# Side-chain swaps in an antibody Fv against a DUF2726 protein

The target was a DUF2726 domain-containing protein from Xanthomonadaceae, possibly a single domain of it.

Target sequence: MYREFVMSSLTADLKANGYAVLTSPSDDVDWIVSKPNVQPFAVEFRSYKNLRYFLDSPYSKGRRKARVLGKALPIYCVGVDSDDERIAVDRGLIRKLGSYASQLKLKEYVAA

Starting heavy and light chains, each numbered sequentially: VH: QVQLKESGPDLVQPSQTLSLTCTVSGFSLTDYDVHWVRQPPGKGLEWVGTLWDDGDAYYNSALKSRLSISRDTSKNQVFLKLSSLETEDTAMYYCTRDSYGDSSSGHFGYWGQGTSVTVSS VL: DIQMTQTTSSLSASLGDRVTFSCRASQDTYFMLNWYQQKPDGTVKLLIFYATSLQSGVPSRFSGSGSGTDYSLTIANLEQEDFATYFCQQTFYTPFTFGSGTKLEIK

Predicted starting complex, target first:
């Protein structure tokens, strides 16, 4: 429920900002995201009972690659705590989206 | 300055193995992907395969059974081997570097001059 | 495999003209579409990537546009060095296929 709501909301916001969002054909990642003039990237959603584990993990650091579609793409993670209805976002994704990060409400969940 | 240069035989016979070398400078093979692209006379460009920055290779499925791409990072060289040659393998062969160092994009930002290969008996 | 179609094999134009090259993909490429220039001597260079991004060192008279399956390259104010063959390429997934090219000839 909450994971699906987050995915639906982020998809709508990304599309409103000119991004194409494709459900990945590979089980390794959830989305391929692209926009004119922007390097394409992958997104995965991971479930956590405590988002501090996500923030302390390599999955929040924005330095990973995924091999999909015969290419290596940057991959960013959104950590989802469905019990508390919160997300935390890979800092690399925040940098990638730039000014659109606030429009996507992503800054609400980037806790230090 | 980023440079790539292809070298190898200009004439080979059918059934033999083509061996080409791409010598690179201005970047590390462990940081960037290198691609091979070919162009038969009077025809368009065809992607042959990719050597990823970790040394794994990925091939065009039409050529995969005859194709090997590898490297020697200490010599700044990428190798293409194409076995069981046919006259249809006659082409200009190019090596190119991917534009990005931290992810493969599949776009060929830097090109060698190309080397002409003729497959004829 | 994704087929890339450039239906026009050649265009004629004069210095100073504006020309547009068309490219159609057999399926959506999600802006992962590049343009290349090949000179008569066989040298190739990347012009446009991700549909609209200008490669470093490419003059601003070159621009890219399009989405979905239909993409275009435009050259404004044609110069002598622009008379070459232009290829589109999809980079959505392998094999990274190219169009057959459109040759730009001086009128």
């Amino acid at each position: 429920m909450y994971r699906e709501f987050v995915m639906s909301s982020l998809t709508a916001d990304l599309k409103a900002n000119g991004y194409a969002v494709l459900t990945s054909p590979s089980d390794d990642v959830d989305w391929i995201v692209s926009k004119p003039n922007v390097q394409p990237f992958a997104v995965e959603f991971r479930s956590y009972k405590n988002l501090r584990y996500f923030l302390d993990s390599p999955y929040s650091k924005g330095r990973r690659k995924a091999r999909v579609l015969g290419k290596a793409l940057p991959i960013y993670c959104v950590g989802v705590d469905s019990d508390d209805e919160r997300i935390a976002v890979d800092r690399g994704l925040i940098r990638k989206l730039g000014s659109y990060a606030s429009q996507l409400k992503l800054k609400e969940y980037v806790a230090a | 300055q980023v440079q790539l240069k292809e070298s190898g035989p200009d004439l080979v016979q059918p059934s033999q193995t083509l061996s080409l070398t791409c010598t690179v400078s201005g970047f590390s093979l462990t940081d960037y992907d290198v691609h091979w692209v070919r162009q038969p006379p009077g025809k368009g460009l065809e992607w042959v395969g990719t050597l990823w920055d970790d040394g794994d290779a990925y091939y065009n499925s039409a050529l995969k059974s005859r194709l090997s791409i590898s490297r020697d990072t200490s010599k700044n060289q990428v190798f293409l081997k194409l076995s069981s040659l046919e006259t249809e393998d006659t082409a200009m062969y190019y090596c190119t570097r991917d534009s990005y160092g931290d992810s493969s994009s599949g776009h060929f930002g830097y090109w060698g001059q190309g080397t002409s290969v003729t497959v004829s008996s | 495999d994704i087929q890339m179609t450039q239906t026009t094999s050649s265009l004629s134009a004069s210095l100073g003209d504006r020309v547009t090259f068309s490219c159609r993909a057999s399926q959506d490429t999600y802006f992962m579409l590049n343009w290349y220039q090949q000179k008569p001597d066989g040298t190739v260079k990347l012009l446009i990537f991700y549909a609209t991004s200008l490669q470093s060192g490419v003059p601003s008279r070159f621009s890219g546009s399009g989405s979905g399956t239909d993409y275009s390259l435009t050259i404004a104010n044609l110069e002598q060095e622009d008379f070459a063959t232009y290829f589109c390429q999809q980079t959505f997934y392998t094999p990274f296929t190219f169009g057959s090219g459109t040759k730009l000839e001086i009128k």

Every structure and outcome described here was computed, so all statements about binding are predictions rather than measurements.

Mutant 1. Heavy D33A, in CDR-H1, outperformed the starting design in silico and became the current lead. Neither aspartate nor alanine made lasting contact with the target, but heavy Trp52 gained packing against target Lys71 and Ala72. Removing the charged side chain may have let that ring settle more fully onto the surface.

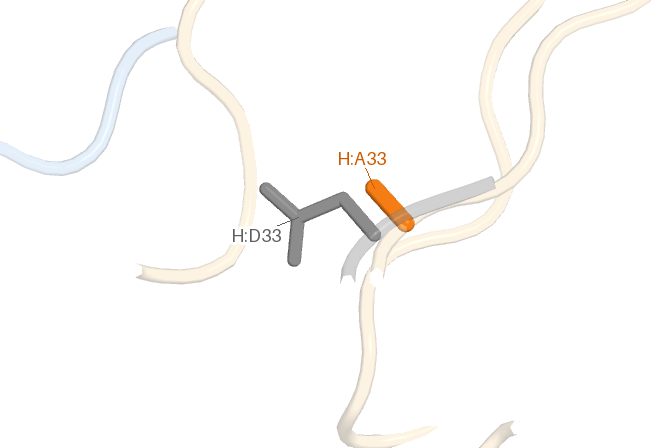
Heavy D33A, with the old side chain gray and the new one orange; target residues, blue in the close-ups, are too distant to appear here. Each close-up shows one of several predicted models, with close polar atoms joined by dashes; the text follows the consensus of the predictions, so the two can differ.

Mutant 2. Heavy S103Y, in CDR-H3, performed on a par with the current lead in silico and was not kept. Serine had only grazed target Ala72, whereas tyrosine lay against target Lys65, Leu73 and Pro74. This largely nonpolar patch could accommodate a ring, yet the added contact brought no clear predicted benefit.

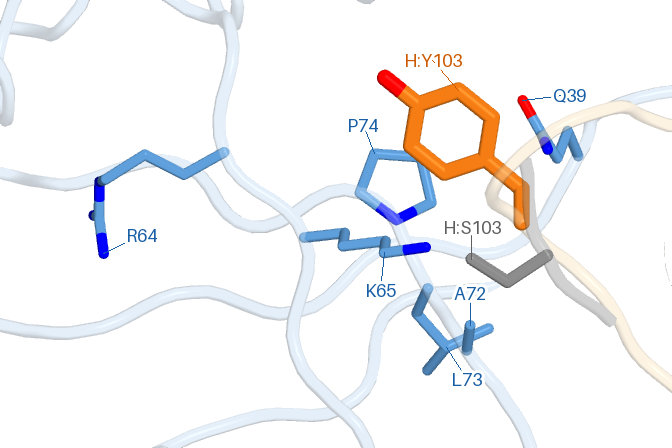
Heavy S103Y near target Lys65, Ala72, Leu73 and Pro74, with the old binder laid onto the new pose.

Mutant 3. With light Y93W, in CDR-L3, performance in silico was essentially unchanged, and the current lead stayed. Tryptophan preserved tyrosine's contact with target Leu69 and also reached target Pro25. The larger ring was tolerated but apparently unnecessary.

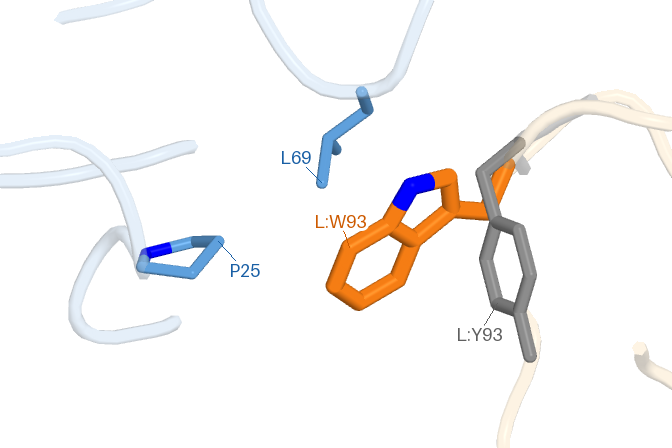
Light Y93W beside target Pro25 and Leu69.

Mutant 4. Heavy W52A with light Y50N, T52S and F96W underperformed severely in silico. No reliable pose emerged. In the current lead, heavy Trp52 had covered target Arg67 and Gly70 to Ala72, while light Tyr50 had followed target Asn37 to Pro40. Light Thr52 had touched target Pro36, and light Phe96 target Lys71. Losing broad aromatic surfaces on both chains was a plausible cause, though no swap was tested separately.

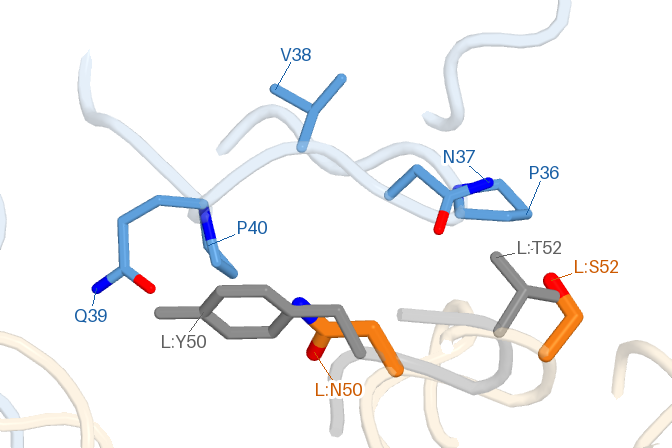
Light Y50N and T52S by the target stretch from Pro36 to Pro40.

Mutant 5. Heavy D54K and light Y30W together underperformed the current lead in silico. Heavy Asp54, in CDR-H2, had formed a salt bridge with target Arg67; lysine, which shares arginine's charge, found no stable partner. Light Trp30, in CDR-L1, kept the contacts with target Leu22 and Ser34 and added target Ala20. The broken bridge was the more obvious suspect, but the ring change could also have cost something.

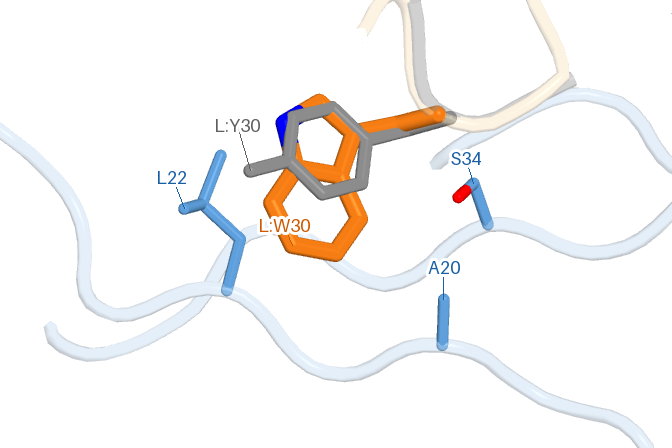
Light Y30W with target Ala20, Leu22 and Ser34.

Mutant 6. Heavy Y58D, D102Y and S103Y, combined with light Y93A, outperformed the current lead in silico, and all were carried forward. Heavy Tyr102 retained aspartate's contact with target Lys65, bonded to it through its own backbone and extended to target Arg63. Heavy Tyr103 covered target Lys65 and Ala72 to Pro74. Such rings can lie along the hydrocarbon stems of basic side chains.

Heavy position 58 was marginal before and after, and light Ala93 gave up most of the contact with target Leu69. Nearby, light Thr94 let go of target Leu69 and Gly70, light Phe96 shifted from target Lys71 to Gly70, and light Met32 and Phe92 engaged Lys71. Since S103Y alone had been neutral, the gain seemed to require at least one of its companions.

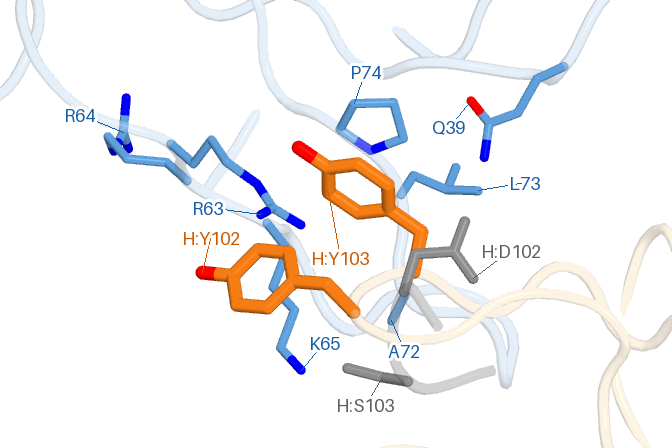
Heavy D102Y and S103Y near target Arg63, Lys65, Leu73 and Pro74, with the old binder laid onto the new pose.

Mutant 7. Heavy D54F and S104R with light F31Y and S53N underperformed by a wide margin in silico. The complex could not be modelled with confidence. Heavy Phe54 could not reproduce the salt bridge to target Arg67, and heavy Arg104 put bulk and positive charge where serine's backbone had paired with target Ala72, next to Lys71. The light swaps altered residues that had contacted target Lys35 to Asn37. Any of these might have contributed.

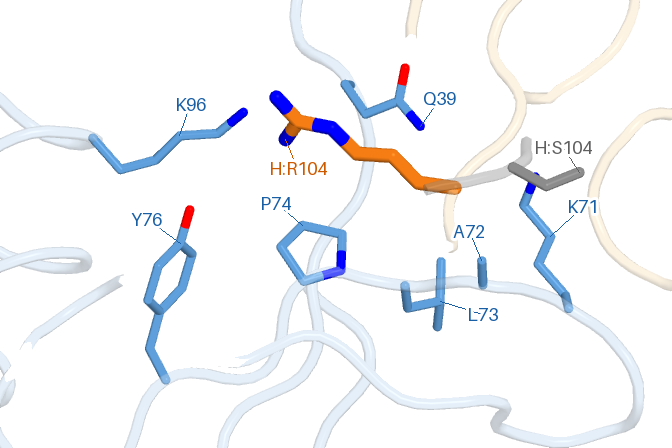
Heavy S104R among target Gln39, Lys71, Ala72, Leu73 and Pro74.

Mutant 8. The single swap heavy Y103V underperformed the current lead in silico. Valine still met target Ala72, Leu73 and Pro74 but no longer reached target Lys65. Light Thr94 regained its earlier contacts, while light Met32 and Phe96 lost theirs with target Lys71 and Gly70. Tyrosine's reach thus appeared useful in this setting, although it had not helped in mutant 2.

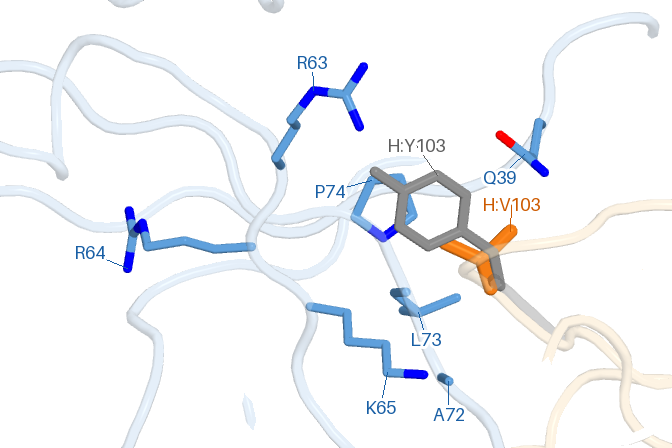
Heavy Y103V with target Lys65, Ala72, Leu73 and Pro74.

Mutant 9. Heavy Y100R and S105R with light F31H and S53Y underperformed badly in silico. The prediction gave no trustworthy placement. The original heavy residues had only skimmed target Gln39 and Lys71, and the arginines may have been repelled by this basic region. Light Phe31's nonpolar contact with target Lys35 and Pro36 and light Ser53's hydrogen bond to target Asn37 were also at stake, so the cause remained open.

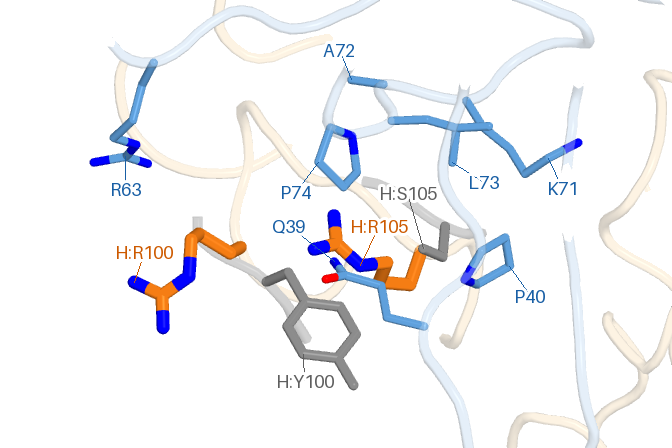
Heavy Y100R and S105R near target Gln39, Arg63 and Lys71, with the mutant laid onto the earlier design's pose.

Mutant 10. Light Y30N, F31W, Y50I and S53N jointly underperformed the current lead in silico. Light Asn30 stayed against target Leu22 but lost the backbone hydrogen bond to Ser34. Light Ile50, in CDR-L2, gave up tyrosine's backbone pairing with target Asn37 and its contact with Pro40. Light Trp31 spread onto target Ala20 and Ser34, and light Asn53 bonded to the backbone of target Asn37. These additions apparently failed to offset the losses.

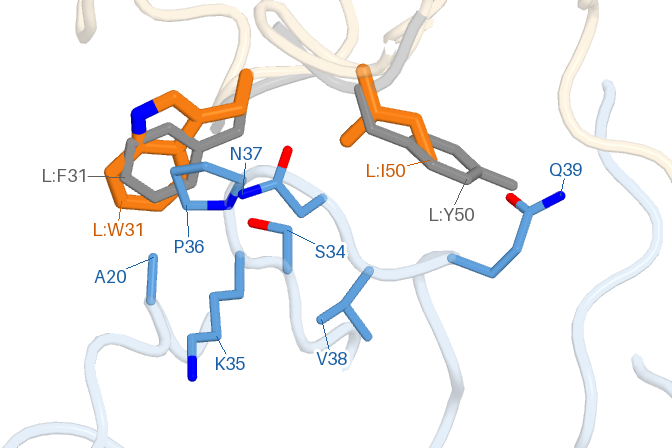
Light Y50I and F31W along target Ala20 and Ser34 to Gln39.

Mutant 11. Light F96Y, in CDR-L3, underperformed sharply in silico. Phenylalanine had rested against target Gly70, whereas tyrosine hydrogen-bonded to that residue's backbone. The swap added only a hydroxyl, which suggested that the site had little room for it, or that the new bond did not repay the cost of burying a polar group.

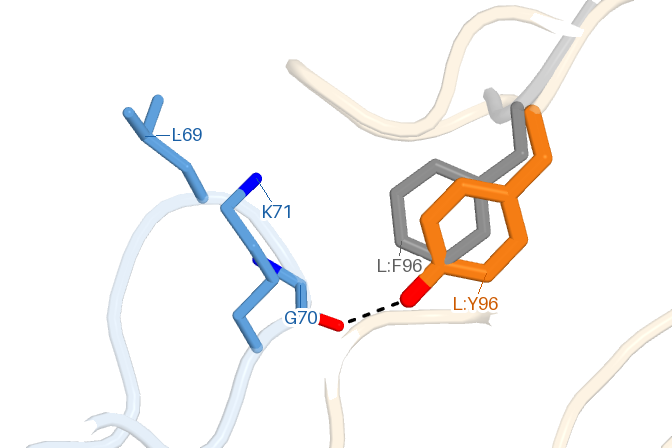
Light F96Y beside target Leu69, Gly70 and Lys71.

Mutant 12. Heavy W52G, Y102T and S105Y with light Y30N greatly underperformed the current lead in silico. Heavy Gly52 lost tryptophan's hold on target Arg67, Gly70 and Lys71. Heavy Thr102 kept the backbone bond to target Lys65 but none of the ring's packing. Heavy Tyr105 newly covered target Gln39, Pro40, Leu73 and Pro74, light Asn30 retained its partners, and heavy Asp58 replaced heavy Asp56 in bridging to target Arg67. As in mutant 4, removal of heavy Trp52 was a likely but unproven contributor.

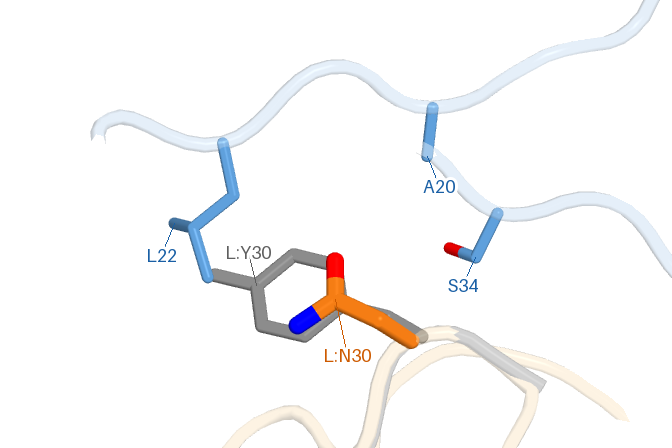
Light Y30N with target Ala20, Leu22 and Ser34.

Mutant 13. On its own, light Y30R underperformed the current lead in silico. Arginine kept the contact with target Leu22 and the backbone bond to Ser34, and added Ala20, so lost contacts did not explain the result. A flexible, charged side chain may suit this nonpolar patch less well than tyrosine.

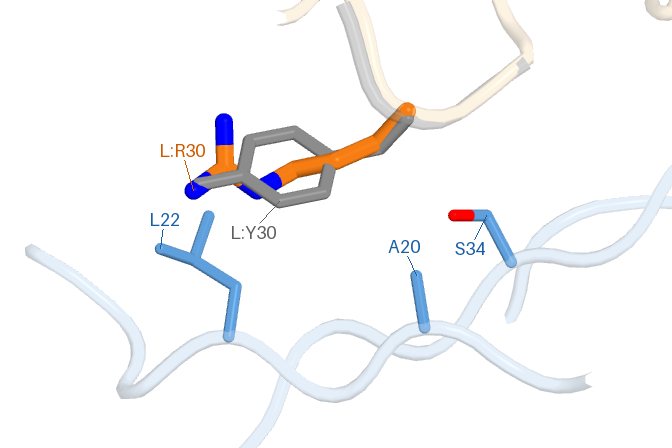
Light Y30R next to target Ala20, Leu22 and Ser34.

Mutant 14. Pairing light S53T with light A93Y gave a design that underperformed in silico. Threonine preserved serine's interactions with target Asn37. The restored tyrosine leaned on target Leu69 again, light Thr94 and Phe96 returned to target Gly70 and Lys71, and light Met32 lost Lys71. This partial reversal of mutant 6 hinted that a small residue suited light position 93, although threonine's extra methyl group could not be excluded as the cause.

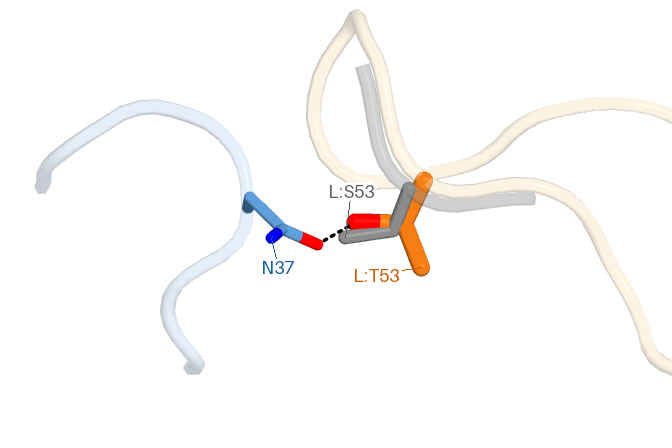
Light S53T beside target Asn37.

Mutant 15. Heavy S105G and light A51V outperformed the current lead in silico, and both were adopted. Glycine, like serine, only brushed target Lys71, while valine made faint contact with target Pro36 where alanine had made none. Heavy Tyr100 and Ser104 gained packing against target Gln39 and Ala72, respectively. Heavy Tyr103 left target Ala72, and light Tyr50 and Thr52 shed some contact with target Asn37. Glycine may have let CDR-H3 settle differently, but neither swap could be credited alone.

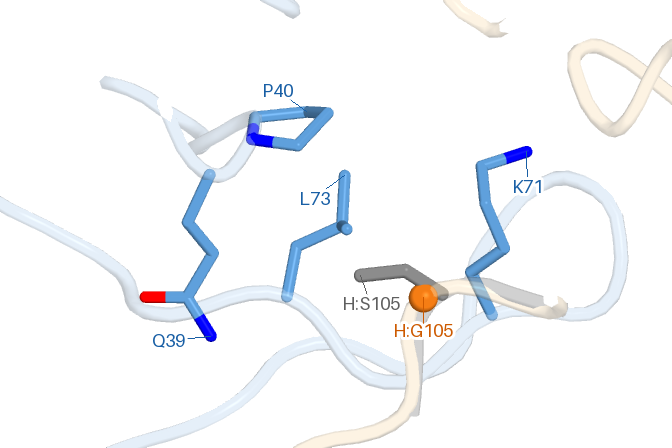
Heavy S105G near target Gln39, Pro40, Lys71 and Leu73.

Mutant 16. Heavy Y103K with light F31Y underperformed the current lead heavily in silico. Lysine abandoned target Leu73 and Pro74 and scarcely reached Lys65 and Ala72. Heavy Tyr102 lost its backbone bond to target Lys65, and heavy Ser104 its packing against target Ala72. Light Tyr31 kept phenylalanine's contacts and added target Ser34. Ring loss and charge repulsion at heavy position 103 offered the simplest explanation, though the added light-chain hydroxyl might also have mattered.

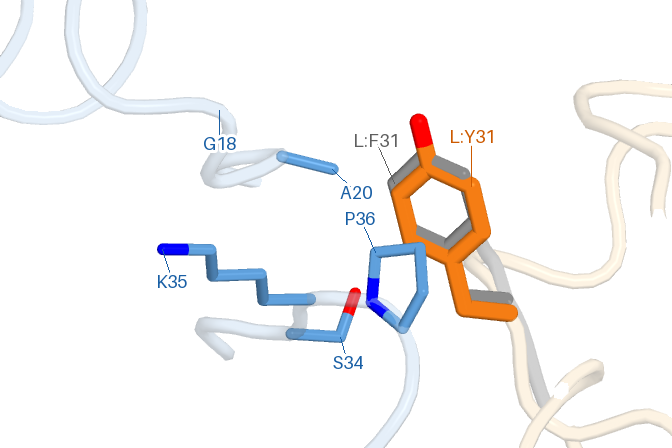
Light F31Y with target Ala20, Ser34, Lys35 and Pro36.

Mutant 17. Heavy Y100Q roughly matched the current lead in silico and was not retained. Glutamine exchanged tyrosine's packing against target Gln39 for a hydrogen bond, and heavy Tyr103 also came into contact with Gln39. Either a ring or a neutral amide seemed acceptable here.

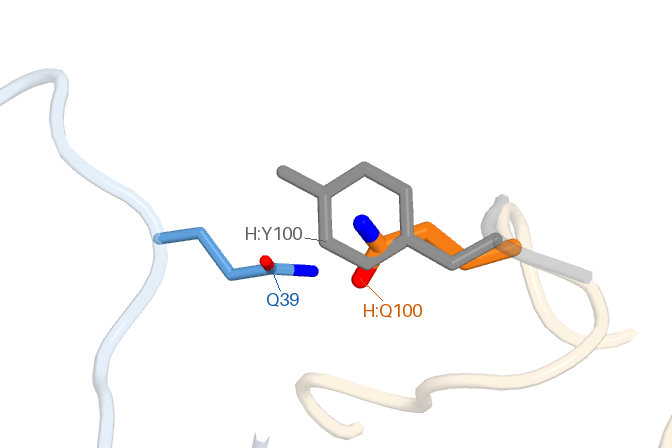
Heavy Y100Q beside target Gln39.

The best design overall was mutant 15, which far outperformed the starting design in silico and had a confidently predicted interface. It carried heavy D33A, Y58D, D102Y, S103Y and S105G, with light A51V and Y93A.

Final sequences: VH: QVQLKESGPDLVQPSQTLSLTCTVSGFSLTDYAVHWVRQPPGKGLEWVGTLWDDGDADYNSALKSRLSISRDTSKNQVFLKLSSLETEDTAMYYCTRDSYGYYSGGHFGYWGQGTSVTVSS VL: DIQMTQTTSSLSASLGDRVTFSCRASQDTYFMLNWYQQKPDGTVKLLIFYVTSLQSGVPSRFSGSGSGTDYSLTIANLEQEDFATYFCQQTFATPFTFGSGTKLEIK

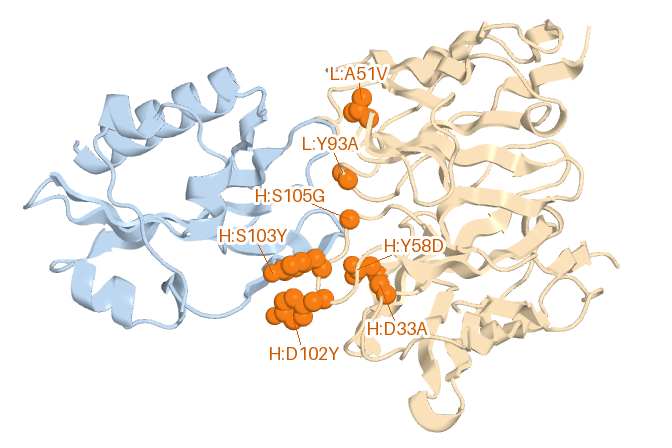
The final complex, with the target pale blue, the binder pale orange and side chains that differ from the start as orange spheres.

On the heavy chain, the predictions favored aromatic and acidic residues facing the target's basic stretch. Heavy Trp52 covered target Arg67, Gly70 and Lys71, and heavy Tyr102 and Tyr103 spanned target Arg63, Lys65, Leu73 and Pro74. Heavy Asp53 and Asp54 formed salt bridges with target Lys65 and Arg67, while heavy Ser104 paired its backbone with target Ala72.

On the light chain, they favored Tyr30 against target Leu22, Phe31 against target Ala20, Lys35 and Pro36, and Tyr50 along target Asn37 to Pro40. Light Ser53 supplied a small polar partner for target Asn37, light Phe92 met target Leu22 and Leu69, and light Phe96 lay against target Gly70. Alanine was preferred at heavy position 33, and small residues at heavy 105 and light 93 belonged to improved combinations.

The clearest things to avoid, each tested alone, were a hydroxyl on light Phe96, arginine at light 30 and valine in place of heavy Tyr103. Mutants that removed heavy Trp52 or Asp54, or put positive charge into CDR-H3, also underperformed, though always alongside other swaps. Additional contacts did not by themselves ensure better predicted binding.